The target was a phage protein of the NinX family, from Pantoea.

Target sequence: MNYSEMSGYEINNRIHNIVACEGKYDLKVEGYKVTWTERETGRVIETLRKQYDKEFKDYLSSWADAGPIIQEYLIALKPVPLYVGGYRWFATEGDGLFGLKAVDNNPLRAAMMLFLAMQEKANA

Starting binder sequence: MKRWIPEKIKYKNDKEVDSFVILLQKIQEKIKELEAKGLKVLYVKVGEEVEDNIIPIQVLVEEN

In silico complex, binder last:
Amino acid sequence: MNYSEMSGYEINNRIHNIVACEGKYDLKVEGYKVTWTERETGRVIETLRKQYDKEFKDYLSSWADAGPIIQEYLIALKPVPLYVGGYRWFATEGDGLFGLKAVDNNPLRAAMMLFLAMQEKANA
Amino acid sequence: MKRWIPEKIKYKNDKEVDSFVILLQKIQEKIKELEAKGLKVLYVKVGEEVEDNIIPIQVLVEEN
């Protein structure tokens, strides 16, 4: 799964599905509506986008929203200089010696991409 | 044979739980109720709240 090419909105929806909905759905936003397709059955639940957006958390911009996930899953965040200059943020499992990692200019995006990768591996 | 049926769900927002999570739980409860009657639920359309804590839904069902 290539999370680095996803929009921030789609990443955020995937996180919300996992932490609030037990990962049971695939979400799709189509104009004024949002569809929730149950992965196990194919059954569809269609809601108005404004009903969904009312409870929206922003894991990519809000440390208050992302922090509990970072703490619970023991995600480490580290600014790292790149060979070509500048810095990027690495999110790693624990001390970063082994396991999954993710990289982004936005530290919360790096952390949330790592979280999604960890969840995908655990559920594969 | 597939048909749409109207239903209503009643939910009360629990301040300790995301209200959207509660909405999904109530929809799943209604689905289980319909399945117990021998209906296969294919699609649920959630409407706007019409009174405090009452949300109309349209449910596409199929006889098993």

Nothing was measured experimentally; all structures and effects on binding were computational predictions.

Round 1 combined the binder replacements D18Q, Q28D and Y43H. Loop residue D18 lay near the like-charged target E55, helix residue Q28 hydrogen-bonded to target Y25 and E38, and strand residue Y43 touched target V44 and E46. The set was predicted to be neutral, so the starting design remained the parent sequence. Q18 hydrogen-bonded to target K54 and H43 preserved the tyrosine's contacts, while D28 lost the glutamine's bonds. Gains and losses may have cancelled.

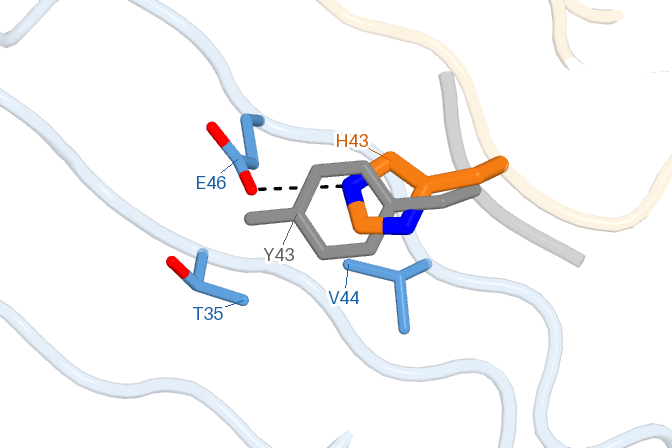
Y43H beside target T35, V44 and E46, with the old side chain gray, the new one orange and target residues blue. Dashes in these pictures mark polar contacts in a single prediction; the text goes by what most predictions agree on, which may be fewer bonds.

Round 2 paired F20W with Y43H. In the binder helix, F20 rested against target W36 and Y52, while Y43 lay on target V44 and E46. The prediction was neutral, and neither was kept. The larger W20 additionally reached target H16, A20 and C21, and H43 matched the old contacts, but broader packing was apparently not enough.

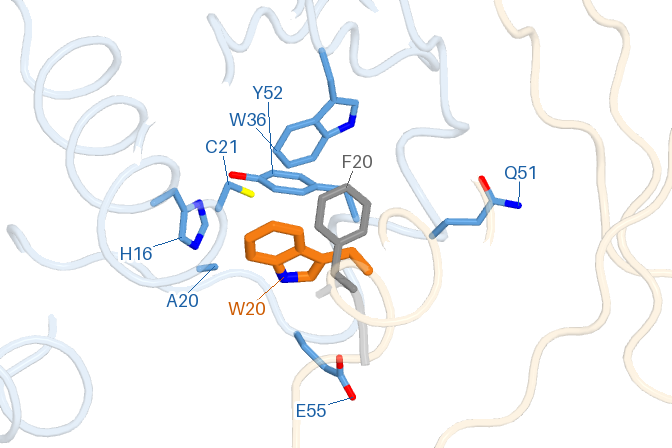
F20W among target H16, A20, C21, W36 and Y52.

Round 3 introduced L23T at a helix position with no lasting target contact. It was predicted to be neutral and was set aside. T23 also stayed clear of the target, probably explaining the indifference.

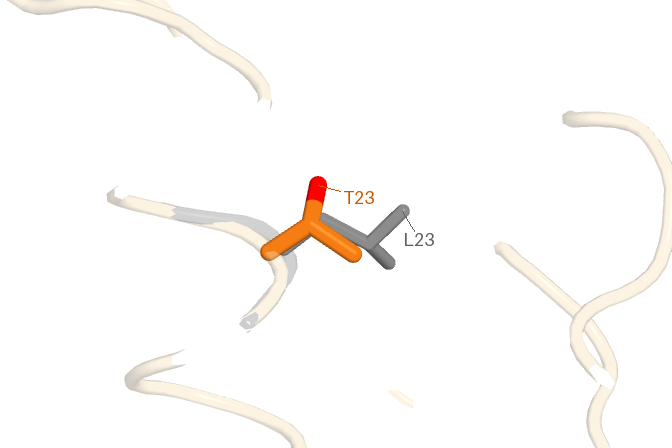
L23T, with no target residue near enough to draw.

Round 4 brought together I27M, Q28W and V44T. Binder I27 and V44 packed against target I45, Q28 bonded to target Y25 and E38, and the backbone of binder V44 paired with target V44 and E46. The predicted effect was strongly deleterious. The rejected variant could not be placed reliably on the target, leaving no contacts to explain the loss.

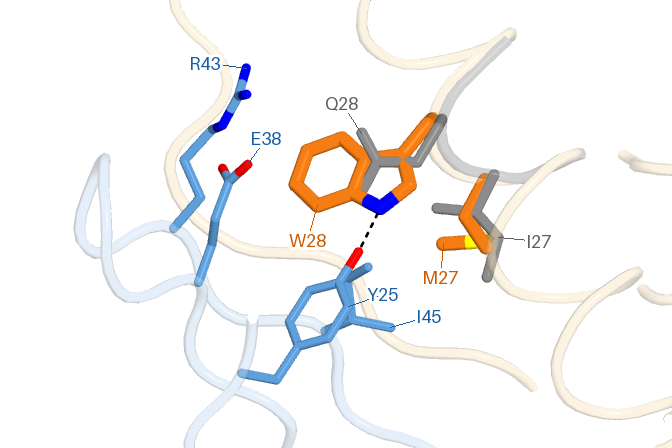
Q28W and I27M near target Y25, E38, R43 and I45.

Round 5 tested D18Q alone, replacing the aspartate near target E55. This was predicted to be neutral, and the parent sequence stood. Q18 only grazed target K54, and removing the charge repulsion seemed to offer little by itself.

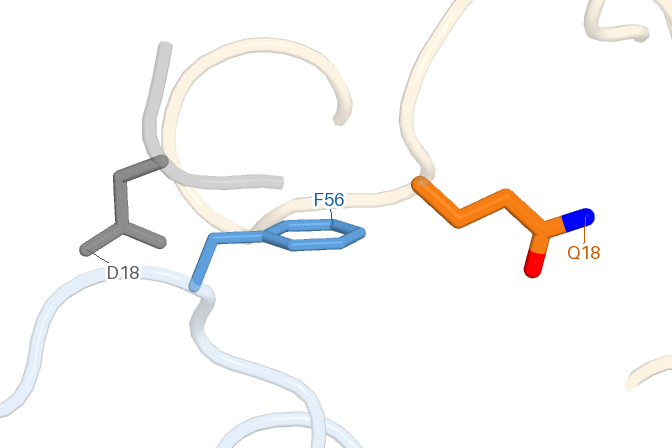
D18Q near target F56, with the old binder overlaid on the new pose.

Round 6 joined D18Q, F20W and Y43H, at positions facing target E55, target W36 and Y52, and target V44 and E46, respectively. Predicted to be strongly beneficial, this variant became the parent sequence. Q18 packed against target E55 and K57, W20 spanned target H16, A20, W36 and Y52, and H43 retained the hydrogen bond to target E46. Because the same replacements had been neutral when split between rounds 2 and 5, they probably cooperated, perhaps by letting the uncharged glutamine settle beside a better-anchored helix.

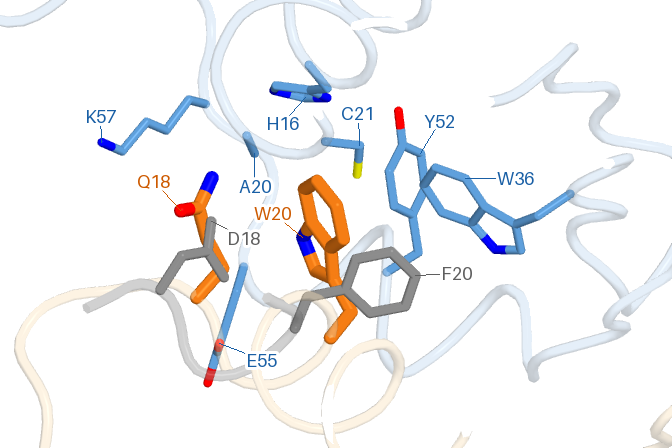
F20W and D18Q with target H16, W36, Y52, E55 and K57.

Round 7 made Q18H where the glutamine lay against target E55 and K57. The replacement was predicted to be deleterious and was dropped. H18 kept those neighbours and added a hydrogen bond to the target E55 backbone, so the contacts did not explain the decline.

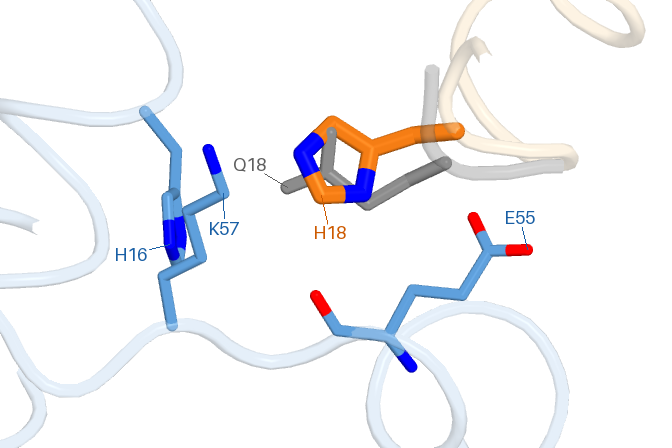
Q18H beside target H16, E55 and K57.

Round 8 coupled W20R with K45N. Binder W20 had covered target H16, A20, W36 and Y52, and strand residue K45 had touched target E46. A strongly deleterious prediction ruled the pair out. The binder shifted, R20 merely brushed target F56, and N45 scarcely reached target E46. Charged arginine probably suited the largely aromatic patch poorly, although K45N may have contributed.

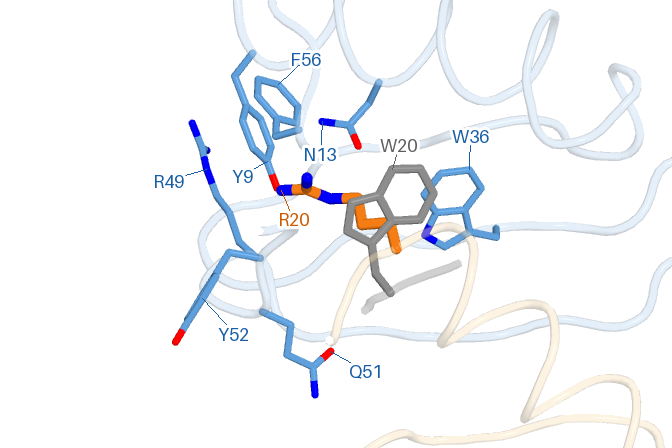
W20R with target W36, Q51, Y52 and F56.

Round 9 comprised Q18H, L23S and E48F. In the parent sequence, Q18 touched target E55 and K57, L23 now met target T47, and loop residue E48 touched target L48 and formed a salt bridge with target K50. Together they were predicted to be strongly deleterious and were discarded. The binder moved, H18 and S23 had no stable partners, and F48 kept only the packing against target L48. Losing the charge pair may have compounded the cost of Q18H.

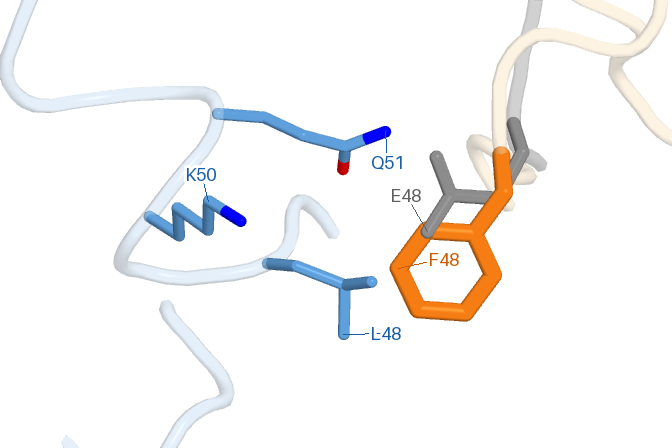
E48F near target L48, K50 and Q51.

Round 10 made K12E in a binder loop and I55L in a binder strand, where neither residue consistently touched the target. The pair was predicted to be beneficial and entered the parent sequence. The new residues made no lasting target contacts either. An effect on the binder's fold or overall charge was possible, but neither replacement could be credited individually.

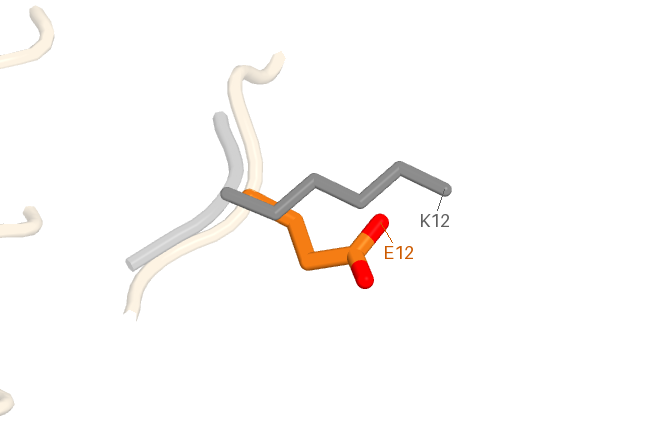
K12E, with no target residue within drawing range.

Round 11 reversed a helix charge with K32E, at a position lacking a regular target partner. The predicted effect was neutral, so K32 stayed. E32 found no partner either, consistent with a position outside the interface.

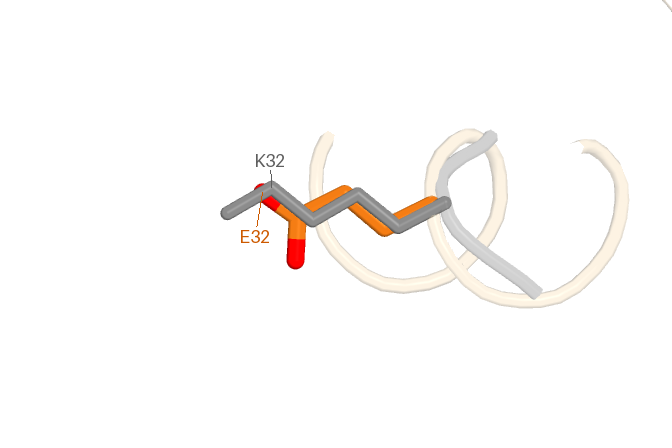
K32E, with no target residue close enough to show.

Round 12 returned to L23T, with the leucine now resting on target T47. This time it was predicted to be beneficial and was carried forward. T23 hydrogen-bonded to target Q51, which also gained contacts with binder S19 and W20. The replacements adopted since round 3 had probably brought this position close enough for a small hydroxyl-bearing side chain to be useful.

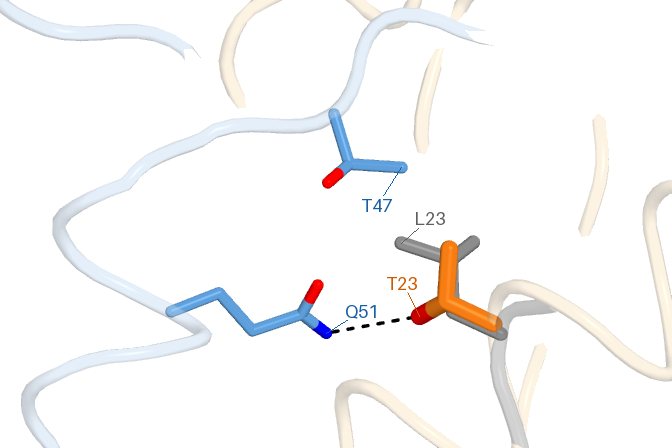
L23T beside target T47 and Q51.

Round 13 combined Q18S and Q28R, replacing the glutamines that packed against target E55 and K57 and bonded to target Y25 and E38, respectively. The prediction was strongly deleterious, and both glutamines were retained. S18 no longer reached target K57, R28 held target Y25 but not E38, and binder S19 released target Q51. Serine may have been too short and arginine poorly aligned, but their effects were not separated.

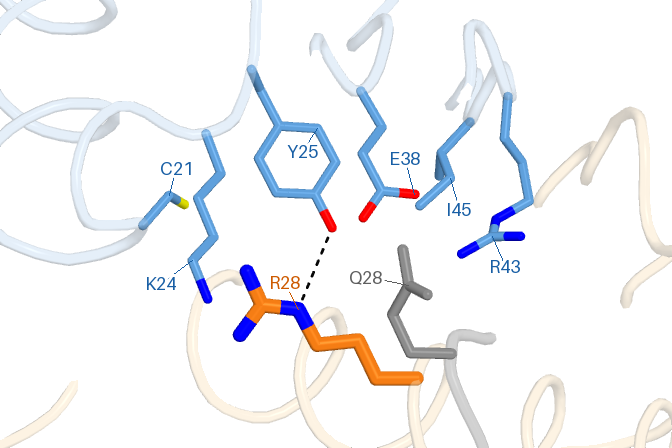
Q28R among target K24, Y25, E38 and R43.

Round 14 introduced Q18M, S19E and V41D. Binder Q18 lay against target E55 and K57, S19 hydrogen-bonded to target Q51 and E55, and strand residue V41 held target R43 through packing and a backbone bond. This set, predicted to be strongly deleterious, was not adopted. No trustworthy binding arrangement emerged, so repulsion between binder E19 and target E55 remained only a conjecture.

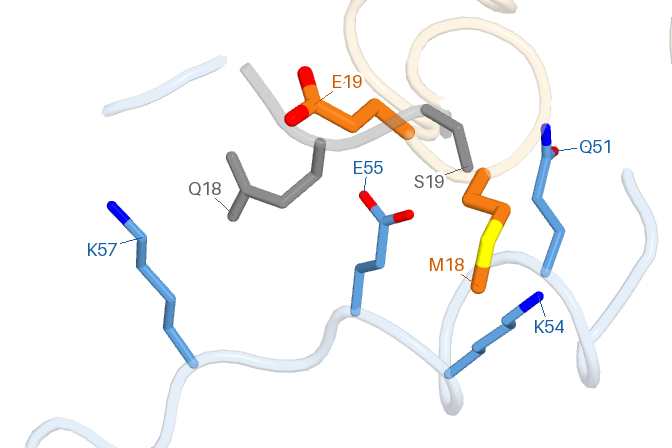
S19E and Q18M near target Q51, K54, E55 and K57, with the variant overlaid on the earlier design's pose.

Round 15 tried L24F, L42F and E48I. Binder L24 touched target W36 from the helix, L42 paired its backbone with target V44, and E48 formed the salt bridge to target K50. The predicted outcome was strongly deleterious, leaving the parent sequence unchanged. F24 met target C21, Y25 and I45 instead, F42 kept the backbone bond, and I48 touched target L48 and Q51. The lost salt bridge, or added bulk nudging the helix, could have been responsible.

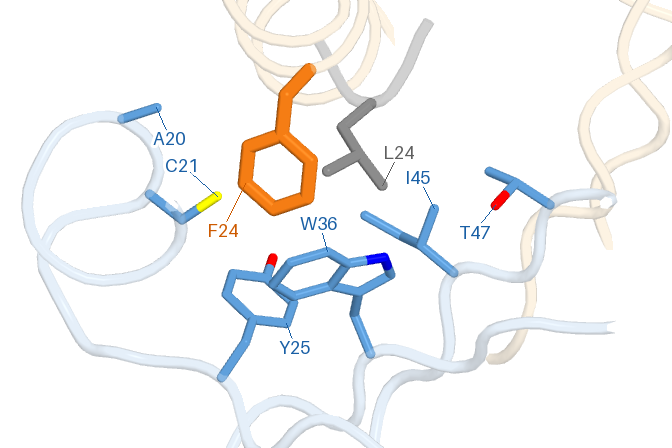
L24F among target C21, Y25, W36 and I45.

Round 16 made W20T alone. The tryptophan had packed against target H16, W36, Q51 and Y52 and bonded to the target E55 backbone. Its replacement was predicted to be strongly deleterious and was rejected. T20 hydrogen-bonded with target Y52 and E55 but packed only against target W36, suggesting that polar contacts could not substitute for a broad ring.

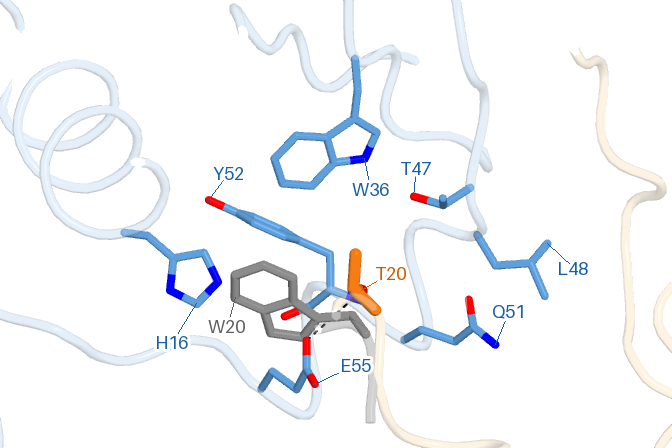
W20T with target H16, W36, Q51, Y52 and E55.

Round 17 placed I31F in the helix, where isoleucine leaned on target R43. It was predicted to be neutral and was not kept. F31 reached target I45 as well, but binder V44 lost its own contact there, so packing was probably just redistributed.

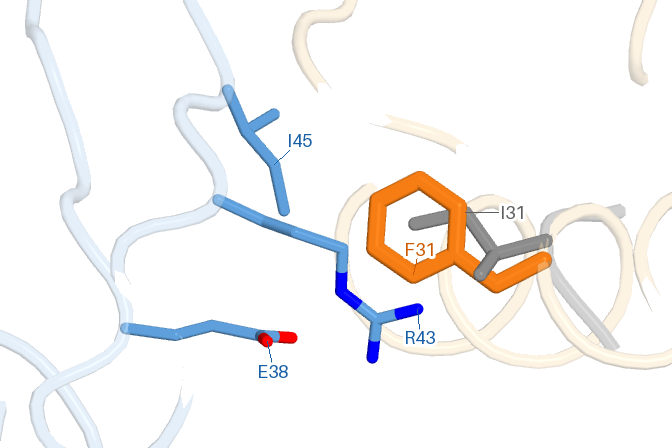
I31F beside target E38, R43 and I45.

Round 18 applied I27L to a helix residue lying against target I45. With a neutral prediction, I27 stayed. L27 only skimmed target I45 and T47, suggesting that a snug fit here mattered little.

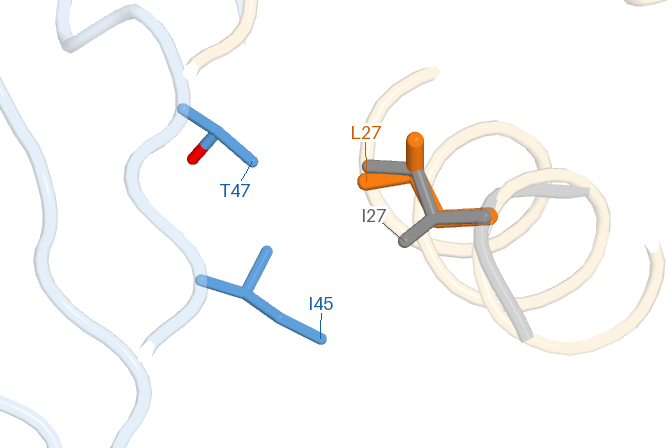
I27L near target I45 and T47.

The best design came from round 12 and carried K12E, D18Q, F20W, L23T, Y43H and I55L, a set predicted to be strongly beneficial relative to the start.

Final binder sequence: MKRWIPEKIKYENDKEVQSWVITLQKIQEKIKELEAKGLKVLHVKVGEEVEDNILPIQVLVEEN

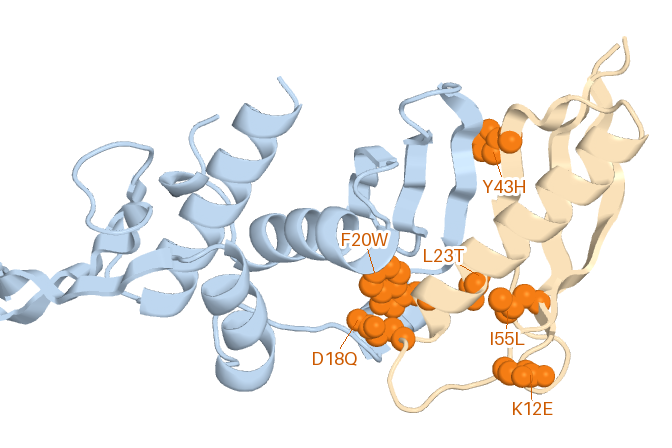
The whole final complex, with the target pale blue, the binder pale orange and side chains that differ from the start as orange spheres.

The predictions most clearly favored a large aromatic side chain at binder position 20, with tryptophan covering target H16, W36, Q51 and Y52. Around it, they favored a combination of uncharged polar binder residues: Q18 against target E55 and K57, and S19 and T23 bonded to target Q51. The best model also paired the backbone of binder L42, V44 and V46 with the target strand at V44 and E46, with binder H43 alongside. It kept binder Q28 bonded to target Y25 and E38, and acidic binder E35 and E48 opposite target R43 and K50.

Binder positions 27 and 31 each tolerated another hydrophobic residue. The predictions argued against shrinking position 20 to threonine or putting histidine at 18. Less certainly, since these appeared only in combinations, they disfavored arginine at 20, bulkier residues at 24 or 28, acids at 19 or 41, and removal of the negative charge at 48.